# Designing an antibody Fv against a ROK family protein

The target is a ROK family protein from Gammaproteobacteria, possibly a single domain of it: MDDCHISAICKAANKGDLLATEVIEHVGRYLGKAISIAINLFNPQKVVIAGEIIEADKILLPAIQGCINTQVLKNFRQNLPVVTSQLDHQSAIGAFALAKRAMLNGVLLQRLLEN

The starting Fv, with its heavy chain (HC) and light chain (LC) each numbered sequentially: VH: QVQLVQSGAEVKKPGSSVKVSCKASGGSVSRAKIGWVRQAPGQGLEWVGSVVSALGLTNYARKFQGRVTITADKSSNIAYMELTSLRFEDTAVYYCARDEPLLVKSDSDRYVHAMAVWGQGTTVTVSS VL: QSALTQPPSASGSPGQSVTISCTGTYNDVGIFNYISWYQQHAGKVPKLMIFEVSERPSGVPDRFSGSKSGNTASLTVSGLQAEDEADYYCSSYVKATGTYVFGGGTKLTVL

Predicted structure:
């Protein structure tokens, strides 16, 4: 299904493929912008990133962290862990529950998850 | 072996536009990242923008956003940079460059975010 | 707006070592590991000498080396030769925006 395409892209990016790397970095910039907005709105204690895309975390996380470093209020990004979760499909329902409860009640995070 | 050959020199009036071409041989322009870098007389290198045409992805330096369009045509294997609303300060040599996998000491090839292959440059002169 | 700062000039005698610095700002430093160095002889096109801080493309001699400490990247040219006389530019790929920035360039003179 669609999930096998994501893993194939991640594997290609991890091996240095130009197009796959650009795809992962582009996704990372989009996620990083959305995550930065969420951090500024909710001041969370932790950010957990889940989904098959984290297979390319060495490419993805630097793009996300770069956005946070430039777009998040200094008080909110100090000592803010940004980590990945290796949940499989059977456990994926809980992965996003690690975000602050106030954020998860908002429409914004559901739109990010569905995007 | 990739080579980049650019269009010839241009003389333009202020307020007009210029479109510089960059033809690739030995590799696909659409599946590569093609960047544009300019150098005003006696000045340093300044990044203008880039395109990855196969993905429809463009990035422009903030200073040029709204005035520059970078494209690539798969069928002709030519990349283009168009700069509009030209000013005297836009007088420069404009280079295209290709970001491609490089051999490293410890690895075979990988994408490294560096401009390894350069065109010969196109002089654009903006004068009244 | 962020810029990479290089000294405008550097010099050395044949056989000596010369180090050229490239300093980024706070906004460029947190993921600042995509640093490249370009050599440009007068009237010629730039040539990639170093990428990813310290890696050399095939065909670049090992007397060209790169390093980074904090907000500053360095290009060191050891065993200086007359043909090393050129302008040297550092560059950074900004992963957060997908853009590049260049330093102002350093004119290296060989005495």

All structures and binding effects described here are computed, and only experiments could confirm them.

## Heavy-chain loops on the target surface

HC L57, in CDR-H2, rests against target H26. What happens when HC L57T puts a smaller, polar side chain there?

The design ranks far lower than the starting Fv, which remains the parent sequence, the best so far and the base for the next mutation. No reliable binding pose emerges. Threonine is shorter than leucine and carries a hydroxyl, so it may give up nonpolar contact that helps seat this loop.

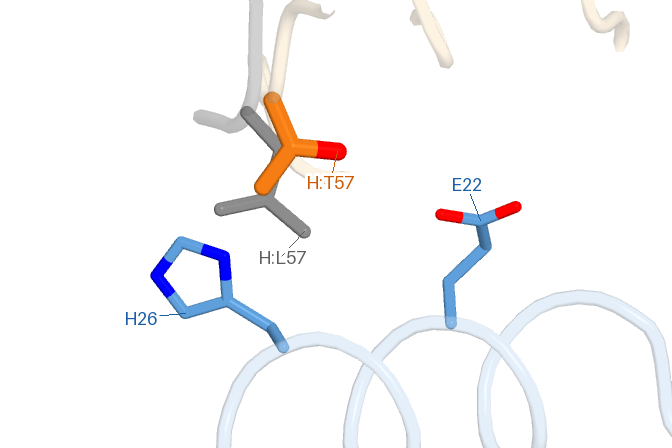
HC L57T near target E22 and H26, with the old side chain in gray, the new one in orange and target residues in blue. Only one of the repeated predictions is pictured each time, with dashes for its possible hydrogen bonds; some don't hold up in repeat predictions, and the text doesn't count them.

In CDR-H3, HC D109 only grazes target K15. How does the design fare when HC D109G removes the side chain?

Predicted binding is stronger, and the mutation joins the parent sequence. The backbone of HC G109 hydrogen-bonds to the backbone of target G16, in a loop between helices. Farther away, LC N27 gains a hydrogen bond to target N69 and LC F32 settles against target G66. Losing the aspartate's bulk or charge may let CDR-H3 approach more closely.

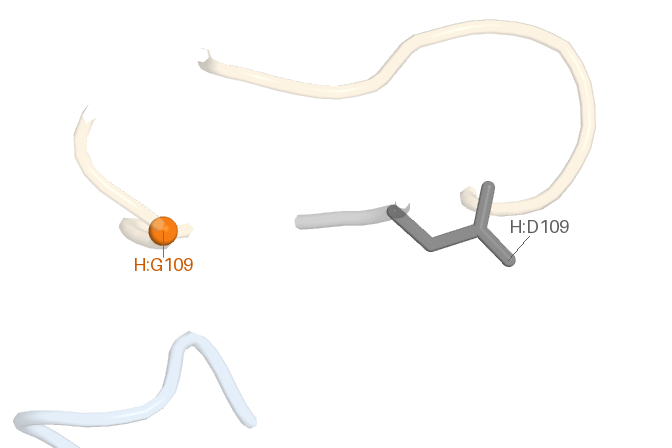
HC D109G, with no target residue close enough to be drawn.

HC A32 in CDR-H1 brushes target L18, while HC Y111 in CDR-H3 lies against target L18 and T21. What comes of adding one aromatic ring and removing another with HC A32F/Y111T?

Predicted affinity falls sharply, and neither mutation is kept. The complex cannot be modelled with confidence. Phenylalanine might crowd its surroundings, or threonine might leave the tyrosine's patch uncovered, but this design cannot separate the two effects.

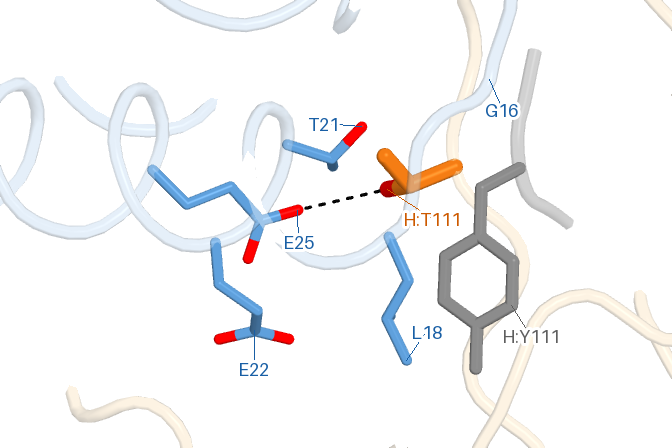
HC Y111T, with target G16, L18, T21, E22 and E25.

## CDR-L1 and CDR-L3

LC Y34, in CDR-L1, has no consistent contact with the target. Does deleting its hydroxyl with LC Y34F matter?

The design ranks about level with the parent sequence, which stays as it is. The phenylalanine makes no lasting contact either, and nearby LC F32 loses its packing on target G66. The hydroxyl appears to contribute little.

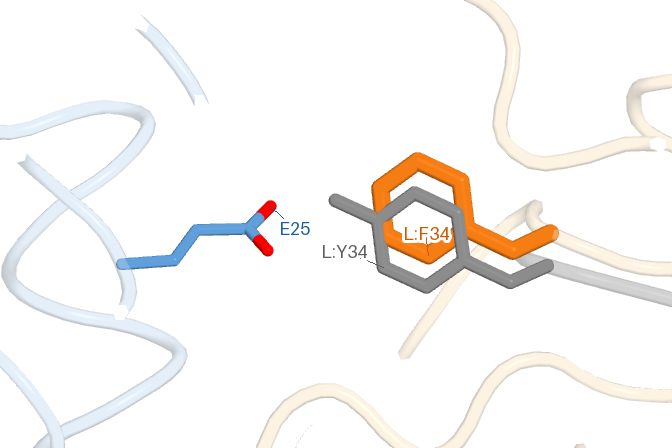
LC Y34F, with target E25.

LC I31 lightly touches target Q65 and N69. LC K95, in CDR-L3, is much more involved: it packs against target E25, P62 and A63, forms a salt bridge with E25, and hydrogen-bonds to the backbone of target I59. Its own backbone bonds to target R29. What does LC I31V/K95F do?

The pair is predicted to boost binding, and both mutations enter the parent sequence. LC F95 retains the packing and the backbone bond to target R29, without the lysine's other polar links, while LC V31 makes no stable contact. HC K33 now packs on target L18 and HC L55 on target E22, whereas LC N27 loses its bond to target N69 and LC F32 leaves target P62 and G66.

A ring plausibly suits the nonpolar surface of proline and alanine, and a salt bridge near solvent can be worth little once the cost of shedding water is paid. Still, the credit belongs to the pair, since neither mutation is tested alone.

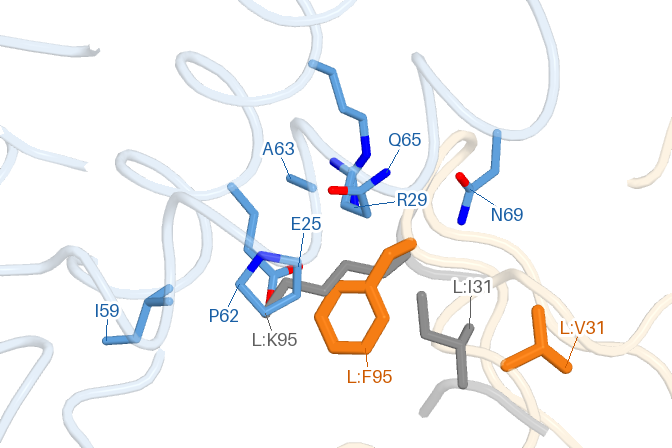
LC I31V/K95F, with target E25, R29, I59, P62, A63, Q65 and N69.

LC F32 now has no persistent target contact. What if LC F32H gives it a more polar ring?

Predicted affinity decreases, so the phenylalanine stays. The histidine also stands clear of the target. LC N27 regains its bond to target N69, but HC L55 loses target E22 and LC A96 loses target C67. Direct contacts at this position do not explain the drop, though the phenylalanine may help support neighboring loops.

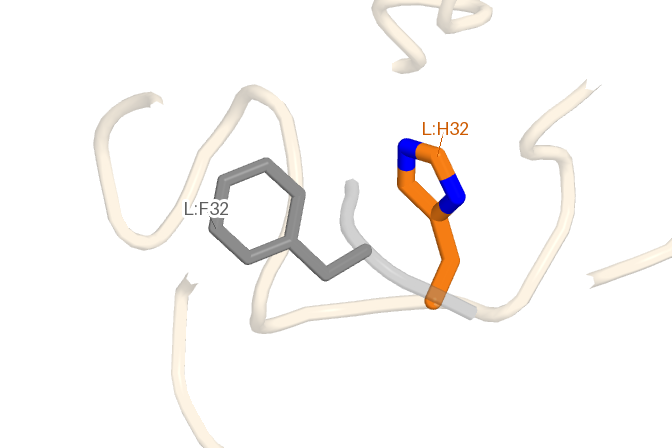
LC F32H, with no target residue within drawing range.

## Around target G16, L19 and E22

HC L103, in CDR-H3, does not engage the target steadily. What follows when HC L103R supplies a long, positive side chain?

Predicted binding is essentially unchanged, and the mutation is not adopted. The arginine merely skims target K15, which is also positive. HC R31 picks up contacts with target N115, and HC L55 gains target R111 while losing target E22. These rearrangements bring no clear net benefit.

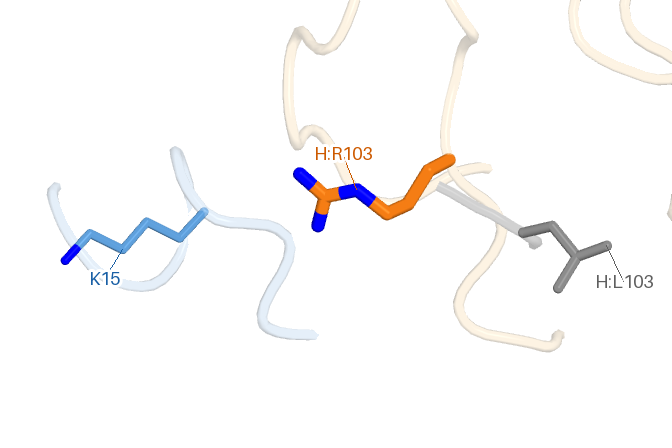
HC L103R, with target K15.

HC L55, in CDR-H2, nestles against target L19, E22 and V23, and HC G109 makes its backbone bond to target G16. How does enlarging both residues with HC L55R/G109L turn out?

The design ranks much lower and is set aside. HC R55 touches only target L19, while HC L109 preserves the backbone bond. Despite some new packing elsewhere, CDR-L3 loosens: LC Y93 loses its hydrogen bond to target E25, LC F95 leaves target P62, and LC A96 leaves target G66. A charged group may fit poorly on the leucine and valine patch, although added bulk at HC 109 could also be responsible.

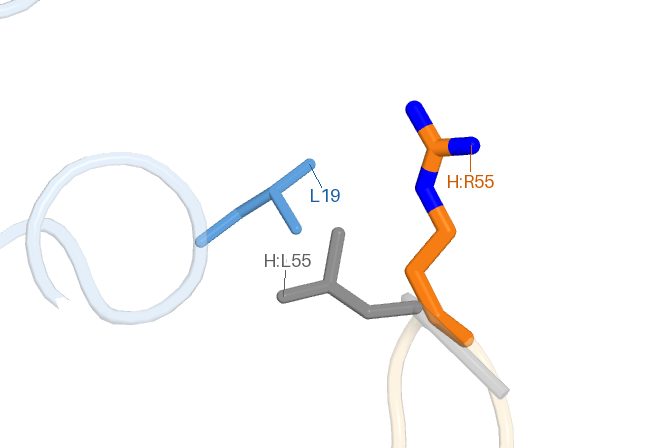
HC L55R, with target L19.

HC L57 still lies against target H26. What is the effect of HC L57I, which changes the branching but keeps the size?

Predicted affinity holds about steady, and the parent sequence keeps its leucine. Isoleucine maintains the contact with target H26 and also reaches target L108. Since it branches at the same carbon as threonine, the earlier loss with HC L57T more likely reflects size or polarity than branching.

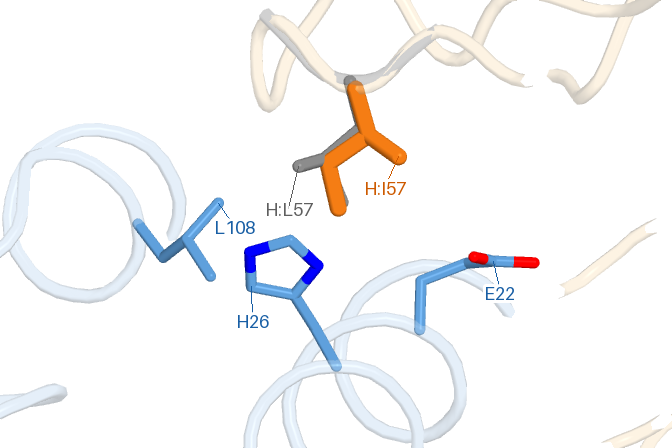
HC L57I, with target E22, H26 and L108.

HC K33, in CDR-H1, forms a salt bridge with target E22 and leans on target L18. HC L55 covers target L19, E22 and V23. Where does HC K33W/L55D lead?

Predicted binding is far weaker, and both mutations are dropped. No dependable pose is found. Tryptophan cannot form the salt bridge, and aspartate would bring a negative charge onto nonpolar residues beside target E22. Either could account for the loss.

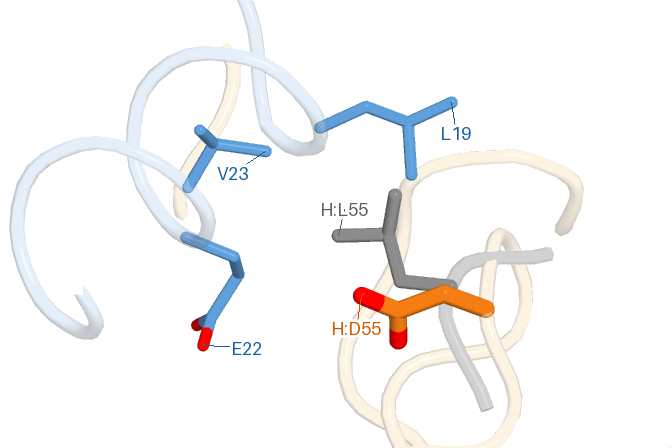
HC L55D, with target L19, E22 and V23.

HC Y111 now spreads across target G16, L18 and T21. What happens if HC Y111L swaps the ring for an aliphatic side chain?

This mutation is predicted to diminish binding, so tyrosine is retained. The leucine finds no stable contact and the pose shifts, with HC R31 meeting target N115 and HC L55 moving from target E22 to target R111. Hydrophobicity alone seems insufficient here. The ring's reach and flat face probably matter, which would also fit the result of HC A32F/Y111T.

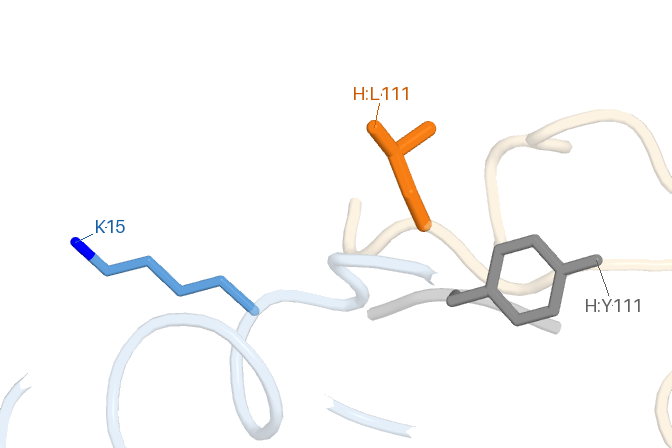
HC Y111L, with target K15.

HC G109 reaches target G16 through its backbone. What does the small polar side chain of HC G109S change?

The design ranks roughly the same, and glycine stays in the parent sequence. The pose shifts, leaving the serine only in glancing contact with target K15. HC Y111 takes over the backbone bond to target G16, in place of packing on it, and also hydrogen-bonds to target E22, while HC R110 packs on target G16. CDR-H3 apparently has more than one way to hold this loop, so glycine is not the only workable residue.

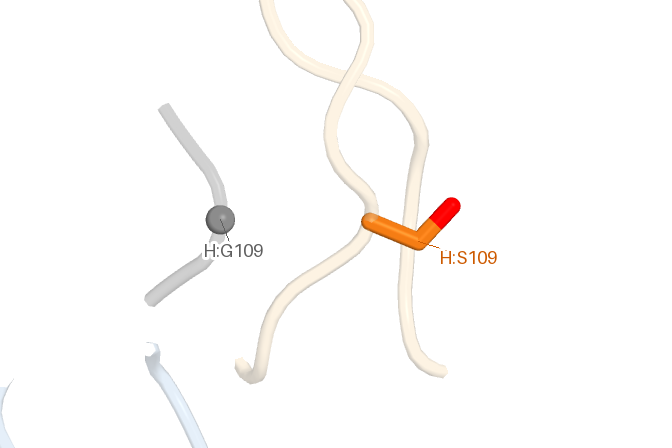
HC G109S, with no target residue near enough to appear.

## The light chain and the helices it faces

LC G30, in CDR-L1, makes no regular contact with the target. What results when LC G30D adds a carboxylate?

Predicted affinity rises, and the mutation is carried into the parent sequence. LC D30 hydrogen-bonds to target N69, which LC N27 reached in some earlier designs. Aspartate is a good acceptor for an asparagine amide, and this added bond is the likely source of the gain.

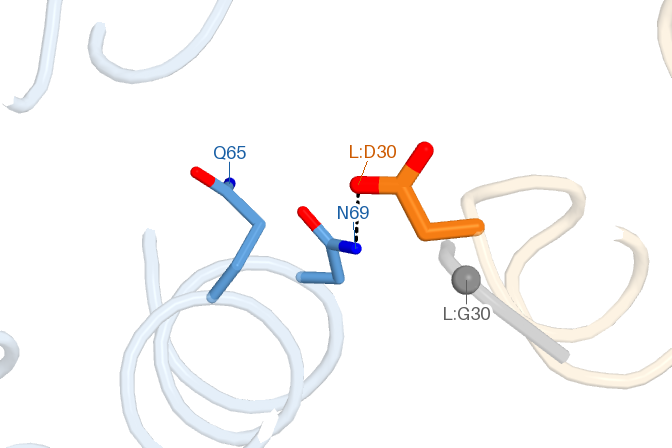
LC G30D, with target Q65 and N69.

In CDR-L3, LC Y93 packs on target E25 and hydrogen-bonds to both E25 and R29. LC F95 rests on target E25 and P62, with its backbone bonded to R29. How does LC Y93D/F95Y compare?

Predicted binding is weaker, and the parent sequence is left alone. LC D93 has no lasting contact, and LC Y95 lies on target P62 and A63 without the links to E25 and R29. HC D107 gains a salt bridge to target K58, but HC G109 loses its bond to target G16 and HC Y111 slips off target L18. The short aspartate may be repelled by target E25, though the added hydroxyl at LC 95 could share the blame.

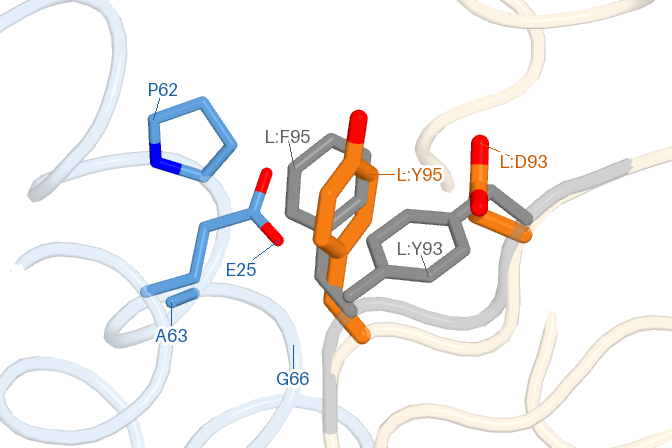
LC Y93D/F95Y, with target E25, P62, A63 and G66.

## CDR-H1

HC R31 just brushes target L18 and L19, while HC K33 packs on L18 and pairs with target E22. What does HC R31I/K33E make of these contacts?

Predicted affinity decreases steeply, and neither mutation is taken forward. No trustworthy pose results. Glutamate at HC 33 would turn attraction to target E22 into repulsion, a likely cause, although the effect of HC R31I is not isolated.

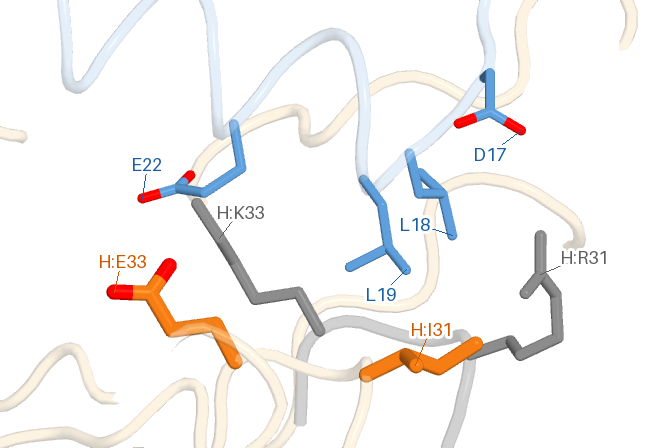
HC R31I/K33E, with target D17, L18, L19 and E22.

## What the target wants from a binder

The best design carries HC D109G and LC G30D/I31V/K95F. It ranks far higher than the starting Fv, and its interface is modelled with confidence.

Its sequence is: VH: QVQLVQSGAEVKKPGSSVKVSCKASGGSVSRAKIGWVRQAPGQGLEWVGSVVSALGLTNYARKFQGRVTITADKSSNIAYMELTSLRFEDTAVYYCARDEPLLVKSDSGRYVHAMAVWGQGTTVTVSS VL: QSALTQPPSASGSPGQSVTISCTGTYNDVDVFNYISWYQQHAGKVPKLMIFEVSERPSGVPDRFSGSKSGNTASLTVSGLQAEDEADYYCSSYVFATGTYVFGGGTKLTVL

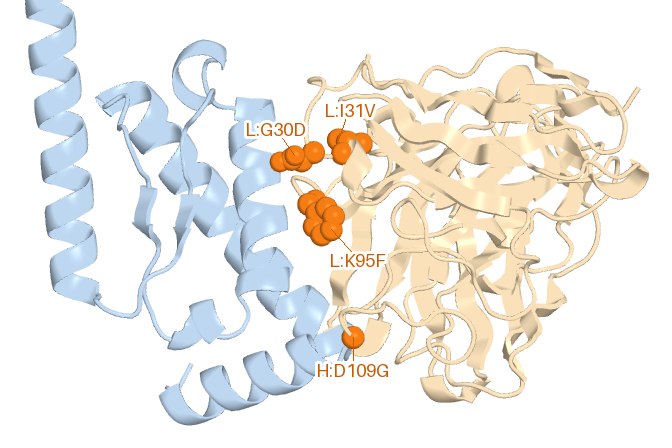
The whole final complex, with the target in pale blue, the binder in pale orange and side chains that differ from the start as orange spheres.

The predictions favor a binder that covers the helical surface from target L18 to R29 with both nonpolar packing and polar partners. Lysine at HC 33 meets target E22, and HC V52, A54 and L55 pack around target L19, E22 and V23. Tyrosine at HC 111 covers target G16, L18 and T21. A small, uncharged residue at HC 109 goes with a backbone bond from CDR-H3 to target G16. HC 57 favors leucine or isoleucine, even though it is not among the final design's main contacts.

Target E25 takes hydrogen bonds from HC H113 and LC Y93, and the latter also reaches target R29. On the adjacent helix, the predictions favor phenylalanine at LC 95 over target P62, tested together with valine at LC 31, and aspartate at LC 30 beside target N69. LC A96 sits against target G66 and C67.

The single mutations to avoid are threonine at HC 57, leucine at HC 111 and histidine at LC 32. Evidence from paired mutations is less certain, but it argues against removing the positive charge at HC 33, placing either charge at HC 55, or putting an acidic residue at LC 93 near target E25.